This nanobody is modelled on the DUF3293 domain-containing protein from *Allorhodopirellula solitaria*, possibly a single domain of it. Every structure and every binding effect below is computed, not measured, and may be wrong. Residues are numbered sequentially along each chain.

Target sequence: MDLTPKSLWRTYGESLIVDERMERVYAGPHADDLPFRAPCFVITAWNPMSEPTGEADNLARNEELWNRLQDQTDQIRAVVGQSPCGDWKEDSFLVAGLAEQEVLQMATDYQQRAIFRLDDESKFVIDPQGNVRDHGARCQ

Starting binder: QVQLVESGGGLVQAGGSLRLSCAASGFTSEPLVPAWYRQAPGKEREWVAAITVLLDTTKYADSVKGRFTISRDNAKNTVYLQMNSLKPEDTAVYYCYVYQGRAYWGQGTQVTVSA

Modelled complex:
Amino acid sequence: MDLTPKSLWRTYGESLIVDERMERVYAGPHADDLPFRAPCFVITAWNPMSEPTGEADNLARNEELWNRLQDQTDQIRAVVGQSPCGDWKEDSFLVAGLAEQEVLQMATDYQQRAIFRLDDESKFVIDPQGNVRDHGARCQ
Amino acid sequence: QVQLVESGGGLVQAGGSLRLSCAASGFTSEPLVPAWYRQAPGKEREWVAAITVLLDTTKYADSVKGRFTISRDNAKNTVYLQMNSLKPEDTAVYYCYVYQGRAYWGQGTQVTVSA
């Protein structure tokens, strides 16, 4: 039984970041090099407030987010944030060339509880207010 | 005025195929996320498949993967659902769905798969 108030943030911290098209992993065991110069961010519009949401609604939210990101940077990859066993998955975007505050504002706009920041060595779980809620090695 | 018109439903034997069409009109901009839902008698409406316009991503419910294919013809503003290897549990009213700022629904088309 997990008795700590941090189990949600730790769950996000243990997630993998998978690029299915390129067959690469950007966070997780045996993680590959980042596809862009650090820092990279992972953001999604999937499941606002971490509540299950219909698949087509999630796709629509991500289509809008994709359109918005494309206007601001060409350093973007479609990725999947998932649990290590794959029982939880959210279609997401890995982006670079944006300031962290710009990414946090988008996360707020899409009712997300967190974004990830990735550098060469580390992965951070950051809430929309900019607080680091968990961190660890990117290759774990 | 936004309109979605489904067609292609009918009665088919198990193992057979049907192709559903959804003609969409009255939409003024992109992005657009066409999808199919279905509702069997006494059950909740469930998502079946979706295709995105900008990312060009297709997604399927686990129960239909490998048997159903969603596609679109932008010139005709039409979305298709090719349903192969149909099973009696696929029997339902199939609804065309489009998201553009909000959800829009068609009237539905009946698909009946007999044993």
């Amino acid at each position: 039984m997990d008795l700590t108030p941090k189990s949600l943030w730790r769950t996000y911290g243990e997630s993998l970041i998978v690029d299915e098209r390129m067959e690469r992993v950007y966070a997780g065991p045996h993680a590959d090099d980042l596809p862009f110069r650090a820092p990279c961010f992972v953001i999604t519009a999937w499941n606002p407030m971490s509540e299950p949401t219909g698949e087509a609604d999630n796709l629509a939210r991500n289509e809008e987010l994709w359109n918005r990101l494309q206007d601001q940077t060409d350093q973007i990859r479609a990725v999947v944030g998932q649990s290590p066993c794959g029982d939880w998955k959210e279609d997401s975007f890995l982006v670079a060339g944006l300031a962290e505050q710009e990414v946090l504002q988008m996360a707020t706009d899409y009712q997300q509880r967190a974004i990830f920041r990735l550098d060469d060595e580390s992965k951070f779980v950051i809430d929309p207010q900019g607080n680091v809620r968990d961190h660890g090695a990117r290759c774990q | 005025q936004v309109q979605l018109v489904e067609s292609g439903g009918g009665l088919v034997q198990a193992g057979g195929s049907l192709r559903l069409s959804c003609a969409a009109s009255g939409f003024t901009s992109e992005p657009l996320v066409p999808a199919w839902y279905r509702q069997a008698p006494g059950k909740e409406r469930e998502w079946v498949a979706a295709i995105t316009v900008l990312l060009d991503t297709t997604k399927y419910a686990d129960s239909v993967k490998g048997r159903f294919t969603i596609s679109r013809d932008n010139a005709k503003n039409t979305v298709y659902l090719q349903m192969n290897s149909l099973k009696p549990e696929d029997t339902a009213v199939y609804y065309c769905y489009v998201y553009q700022g909000r959800a829009y629904w068609g009237q539905g088309t009946q698909v009946t798969v007999s044993a």

The starting binder sits mainly on the target's helical residues between E55 and N67, and reaches strand residues D91 and F93. CDR2 makes much of the contact. Binder T52 packs on target L59 and E63, while the backbones of V53, L54 and L55 all hydrogen-bond to E63. The side chain of L54 packs on E63 and N67, and that of L55 on W66 and F93. K59 packs on L59 and forms a salt bridge with D91. From CDR3, Y97 packs on A56 and hydrogen-bonds to D57, and Y99 packs on A60. V33 in CDR1 covers L59, A60 and E63, while framework residues Y37 and W47 pack on A56 and E55.

### Mutant 1: L54S and Y99D

Swapping in L54S and Y99D is predicted to leave the binder a much weaker binder of the target, so the starting design remains the running best. Before the changes, L54 packs on target E63 and N67, and Y99 on A60. The mutant's own contacts cannot be read reliably. Both changes replace a large side chain with a small polar or charged one, which probably costs packing, but the pair does not show which matters more.

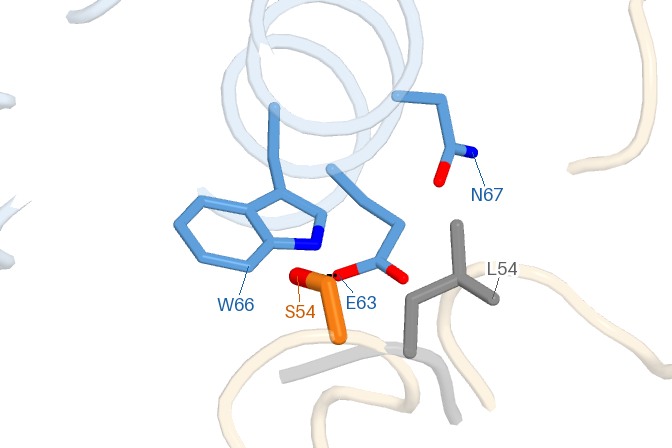
Close-up of L54S, old side chain gray and new one orange, with target residues E63, W66 and N67 in blue. Here and below, any dashes link polar atoms that lie close in one sampled model; some don't hold up in repeat predictions, and the text doesn't count them.

### Mutant 2: T52N

Introducing T52N into the binder is predicted to lower its affinity for the target greatly, and the change is dropped. T52, in CDR2, packs on target L59 and E63. No trustworthy arrangement is available for N52. Asparagine is larger and more polar than threonine, so it may suit the spot beside L59 less well.

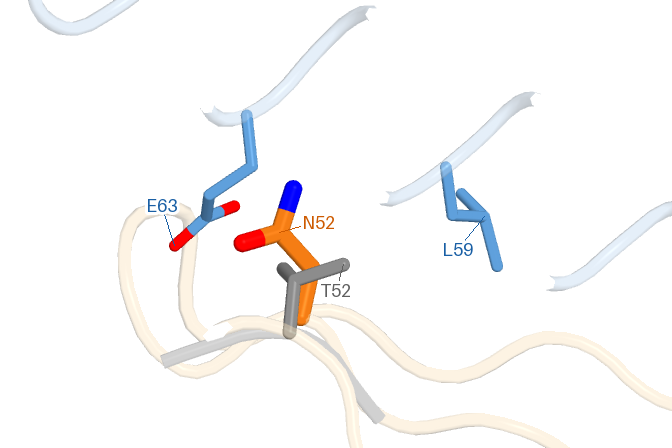
Close-up of T52N laid onto the earlier design's pose, with target residues L59 and E63.

### Mutant 3: L54T

Change: L54T. Predicted effect on the binder's hold on the target: looser, and the running best stands. T54 keeps the backbone hydrogen bond to target E63 and adds one from its side chain, but the packing on E63 and N67 disappears. Y37 also loses A56, while P31, V33 and Y99 pick up new packing on E64, A56 and D57. The likely lesson is that a polar bond does not repay the leucine's lost nonpolar surface.

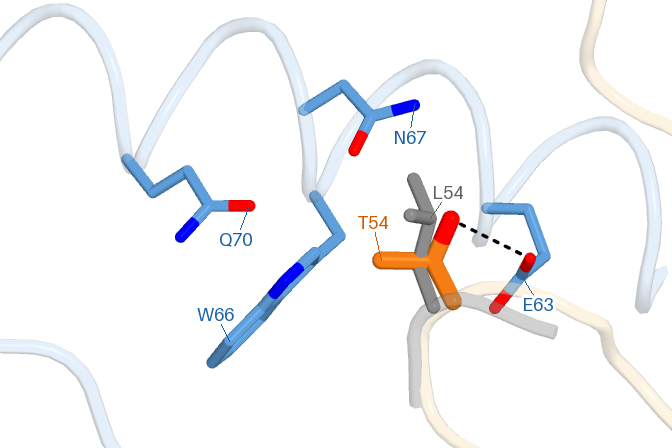
Close-up of L54T, with target residues E63, W66, N67 and Q70.

### Mutant 4: A50P

If you make A50P in this binder, predicted binding to the target goes down sharply, so A50 stays. This CDR2 alanine only grazes target L59, so little direct contact is at stake. The model of P50 is too uncertain to interpret. Proline restricts the backbone, and that may disturb the neighbouring CDR2 residues that do hold the target.

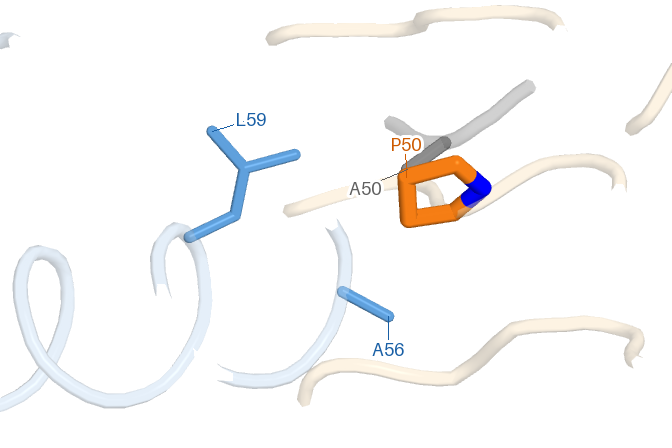
Close-up of A50P, with target residues A56 and L59.

### Mutant 5: P31D and L54H

Swapping in P31D and L54H is predicted to leave the binder a far weaker binder of the target, and neither change is kept. P31, in CDR1, has no lasting contact, whereas L54 packs on target E63 and N67. How the new residues sit is unclear. One plausible cost is D31's negative charge in a region near acidic E63 and E64, but the two effects cannot be separated.

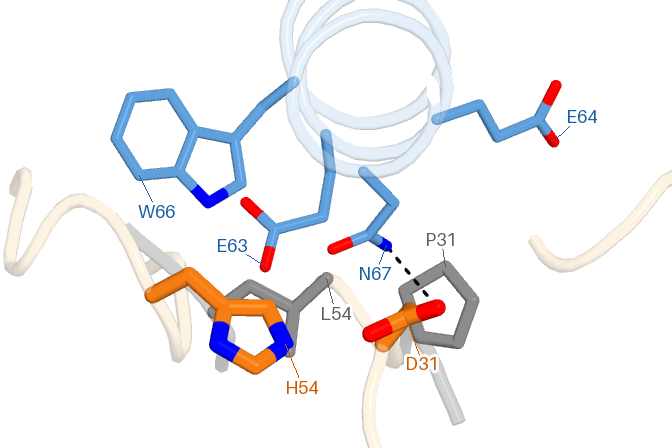
Close-up of P31D and L54H, with target residues E63, E64, W66 and N67.

### Mutant 6: A50L and K59N

Introducing A50L and K59N into the binder is predicted to lower its affinity for the target by a wide margin; the running best does not change. A50 lies lightly against target L59, and K59 packs on L59 while pairing with D91. The new contacts are unresolved. Asparagine has no charge, so it cannot replace the salt bridge, though the bulkier L50 may also contribute to the loss.

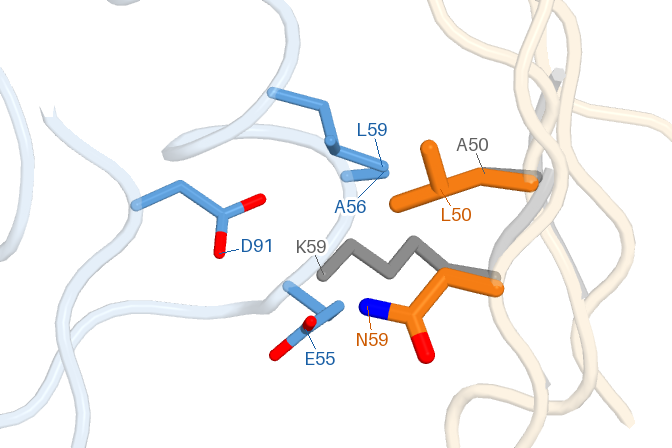
Close-up of A50L and K59N laid onto the earlier design's pose, with target residues E55, A56, L59 and D91.

### Mutant 7: L54S and L55R

Change: L54S and L55R. Predicted effect on the binder's hold on the target: much looser, so both leucines remain. L54 packs on target E63 and N67, its neighbour L55 on W66 and F93. The mutant's arrangement is not dependable enough to describe. Two adjacent nonpolar side chains become polar or charged together, which probably weakens the packing, but the blame cannot be divided.

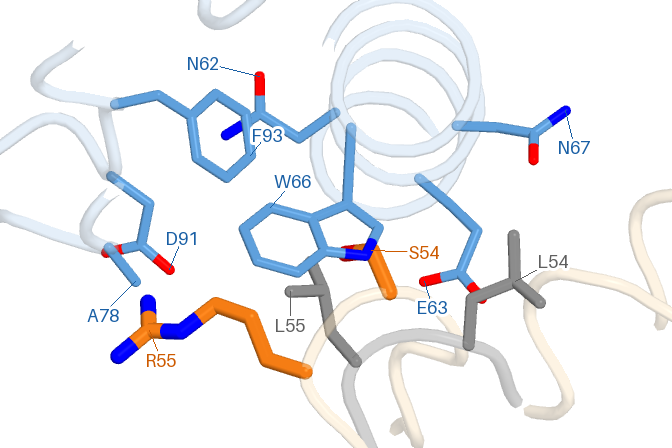
Close-up of L54S and L55R laid onto the earlier design's pose, with target residues N62, E63, W66, N67, A78, D91 and F93.

### Mutant 8: P31Q and A35G

If you make P31Q and A35G in this binder, predicted binding to the target goes down steeply, and the design reverts. P31 has no stable contact, and A35, also in CDR1, merely brushes target A56. Such slight contacts do not explain so large a drop, and the mutant's pose is too doubtful to help.

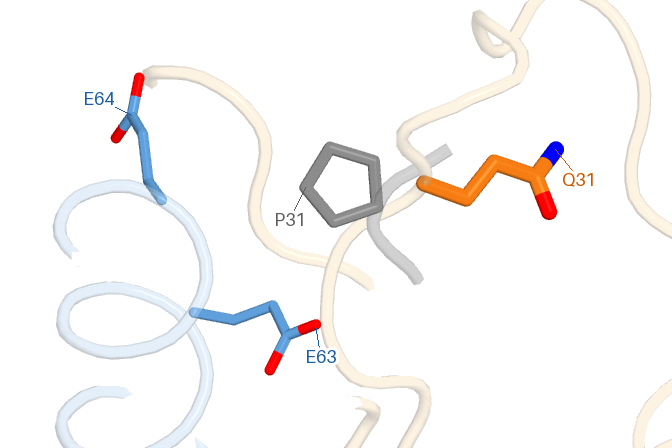
Close-up of P31Q, with target residues E63 and E64.

### Mutant 9: L55F

Swapping in L55F is predicted to leave the binder a much weaker binder of the target, so L55 is retained. The leucine packs on target W66 and F93, and its backbone bonds to E63. No reliable contacts can be assigned to F55. Its ring is nonpolar too, so bulk or shape, rather than polarity, is the likelier problem.

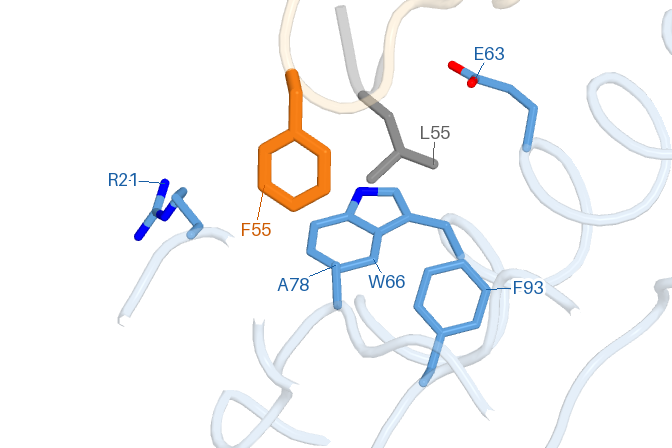
Close-up of L55F, with target residues R21, E63, W66, A78 and F93.

### Mutant 10: V53T and Y99N

Introducing V53T and Y99N into the binder is predicted to raise its affinity for the target, and the double mutant becomes the running best. Residue 53 keeps its backbone hydrogen bond to target E63. In CDR3, Y99's packing on A60 gives way to a hydrogen bond from N99 to D57. That polar exchange may help, but the two changes are not tested apart.

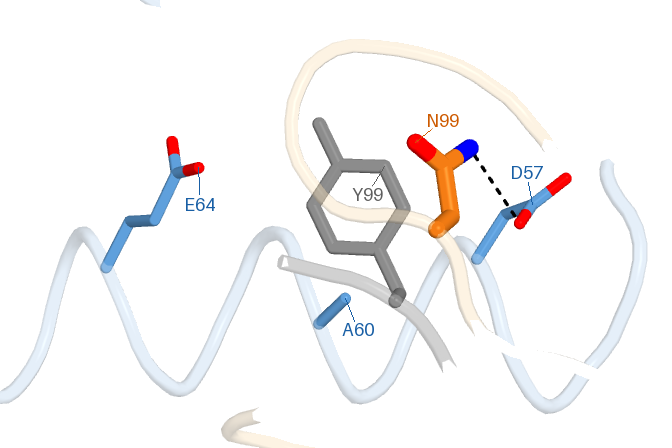
Close-up of Y99N, with target residues D57, A60 and E64.

### Mutant 11: P31I

Change: P31I. Predicted effect on the binder's hold on the target: tighter, so I31 joins T53 and N99 in the running best. Neither the old proline nor the new isoleucine keeps a steady contact with the target. The contacts therefore leave the gain unexplained.

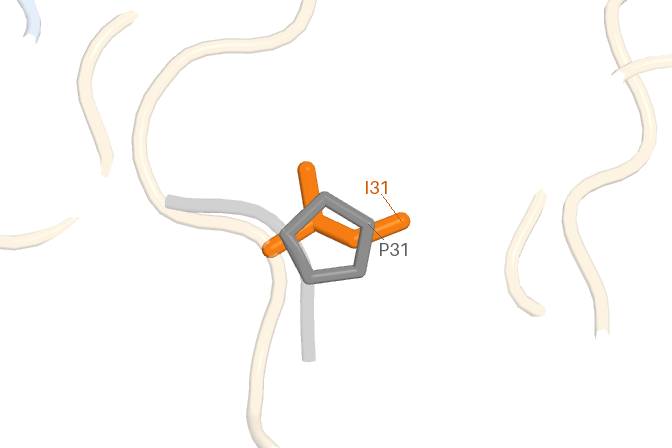
Close-up of P31I, with no target residue close enough to be drawn.

### Mutant 12: E30Q and L55R

If you make E30Q and L55R in this binder, predicted binding to the target stays put, and neither change is carried forward. Residue 30 has no steady contact before or after. R55 keeps L55's backbone bond to target E63 and its packing on W66 and F93, and adds a salt bridge with E63. The new charge pairing may offset the loss of a nonpolar side chain.

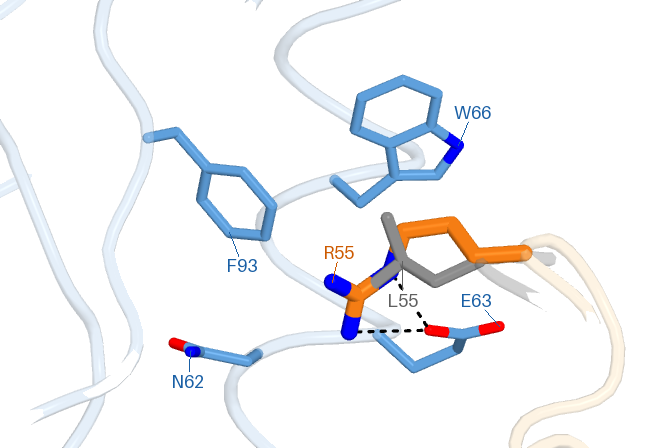
Close-up of L55R, with target residues N62, E63, W66 and F93.

### Mutant 13: P34M and T53S

Swapping in P34M and T53S is predicted to leave the binder a stronger binder of the target, and both changes enter the running best. Residue 34 touches nothing steadily in either form, and S53 preserves the backbone bond to target E63. Elsewhere, L32 now packs on E64, V33 trades E63 for A56, and Y37 hydrogen-bonds to A56's backbone, while N99 loses D57. The gain may come through these neighbours, but neither change is isolated.

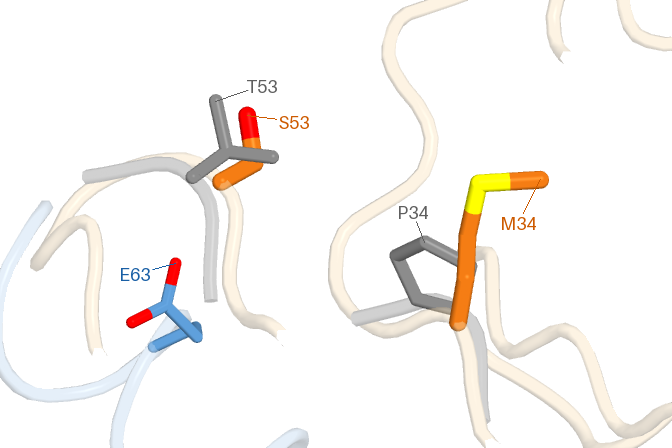
Close-up of P34M and T53S, with target residue E63.

### Mutant 14: L32T and G101Y

Introducing L32T and G101Y into the binder is predicted to lower its affinity for the target severely, so both are discarded. L32 packs on target E63 and E64; T32 keeps only E63. Y101 gains no stable contact where G101 had just skimmed E64. Y37 loses its bond to A56's backbone, and Y97 its bond to D57's backbone and its packing there. Threonine's smaller side chain probably covers less, but the pair remains unresolved.

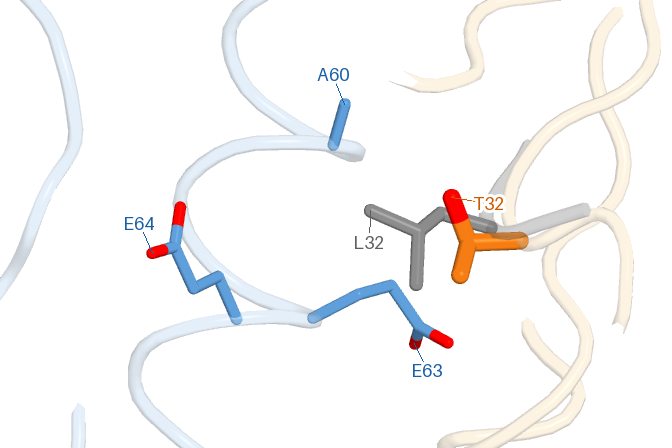
Close-up of L32T, with target residues A60, E63 and E64.

### Mutant 15: L54K and L55G

Change: L54K and L55G. Predicted effect on the binder's hold on the target: far looser, and the running best is untouched. K54 gains a salt bridge with target E63, but the packing of both leucines on E63 and W66, and on N67 and F93, is lost along with their backbone bonds. T52 and Y37 lose contacts too, despite new ones from A50 to A56 and N99 to D57. One charge pair apparently cannot pay for all this.

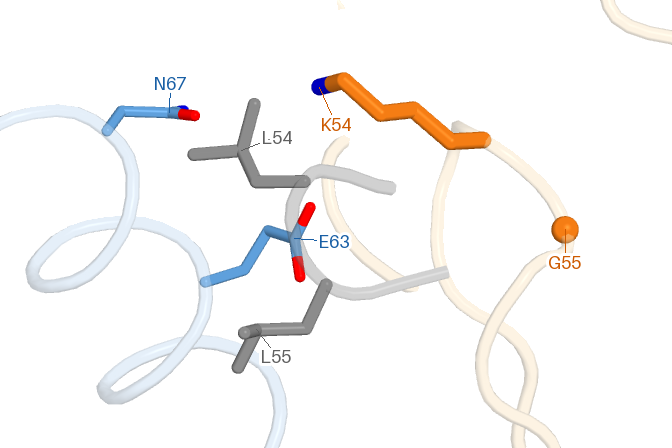
Close-up of L54K and L55G, with the old binder laid onto the new pose and target residues E63 and N67.

### Mutant 16: S53N

If you make S53N in this binder, predicted binding to the target stays put, and S53 is kept. Both residues offer the same backbone hydrogen bond to target E63. Since that bond does not come from the side chain, the position can plausibly accept either one.

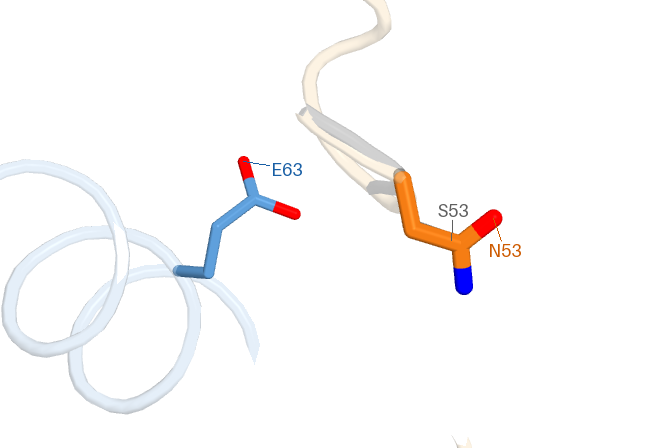
Close-up of S53N, with target residue E63.

### Mutant 17: Y97F

Swapping in Y97F is predicted to leave the binder a much weaker binder of the target, so the tyrosine stays. Y97 packs on target A56 and D57 and hydrogen-bonds to D57's side chain and backbone. F97 keeps only the packing on A56. Phenylalanine lacks the hydroxyl, which likely accounts for the lost bonds. L32 and Y37 also lose contacts, and N99's new bond to D57 does not compensate.

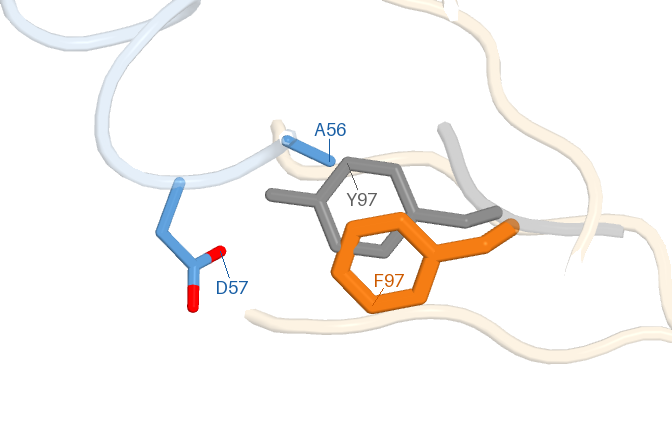
Close-up of Y97F, with target residues A56 and D57.

### Mutant 18: L55Y and Y97E

Introducing L55Y and Y97E into the binder is predicted to lower its affinity for the target drastically, and neither is adopted. L55 packs on target E63, W66 and F93, while Y97 holds A56 and D57. The replacements cannot be placed with confidence. E97 would bring a negative charge towards acidic D57, a probable penalty, though L55Y may share the blame.

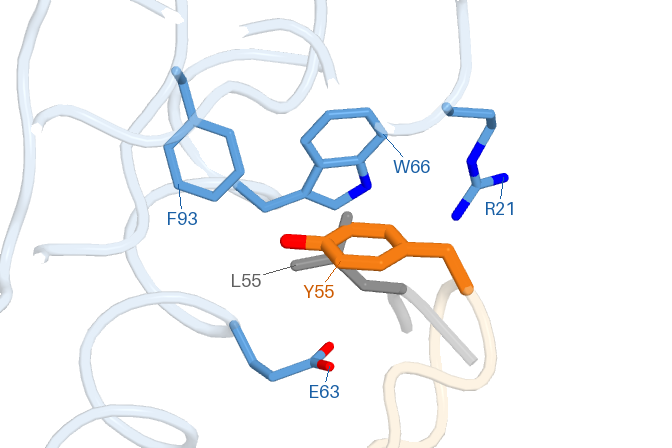
Close-up of L55Y, with target residues R21, E63, W66 and F93.

### The best design and what the target wants

The best design is the mutant that added P34M and T53S. Relative to the start it carries P31I, P34M, V53S and Y99N, and its predicted binding is far stronger.

Final binder: QVQLVESGGGLVQAGGSLRLSCAASGFTSEILVMAWYRQAPGKEREWVAAITSLLDTTKYADSVKGRFTISRDNAKNTVYLQMNSLKPEDTAVYYCYVNQGRAYWGQGTQVTVSA

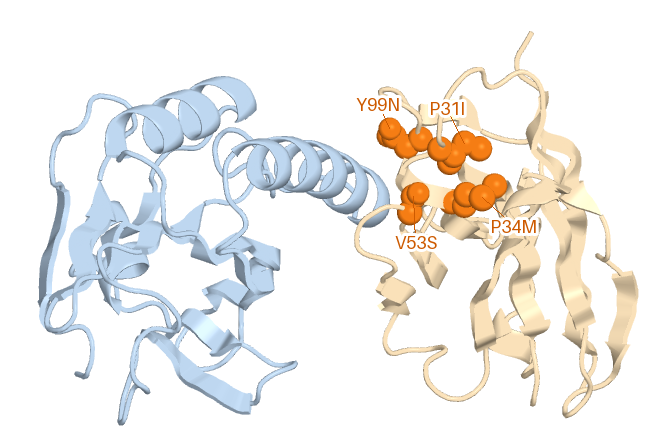
The whole final complex, target pale blue and binder pale orange, with side chains that differ from the start as orange spheres.

The predictions favor a CDR2 that lies against E63 and the nonpolar surface around it. Position 54 wants leucine: threonine alone weakens binding, and serine, histidine and lysine all fail in company. Position 55 also suits leucine. Phenylalanine fails alone, and tyrosine and glycine fail in pairs, yet arginine holds level alongside E30Q. T52 is best left alone, as is A50, where proline fails. Position 53 tolerates small or polar side chains while its backbone holds E63.

In CDR3, Y97 needs both its ring and its hydroxyl, to meet A56 and D57. N99 arrives with a gain, but its bond to D57 later disappears without harm, so that bond is not clearly the reason. K59 probably matters for its charge opposite D91, and L32 for its packing, though each was changed only alongside another residue.

Positions 31 and 34 show that residues without steady contacts can still matter: isoleucine at 31 helps alone, and methionine at 34 helps alongside T53S. Above all, the predictions advise against giving up nonpolar packing for a single polar bond, and against placing negative charge near the target's acidic residues.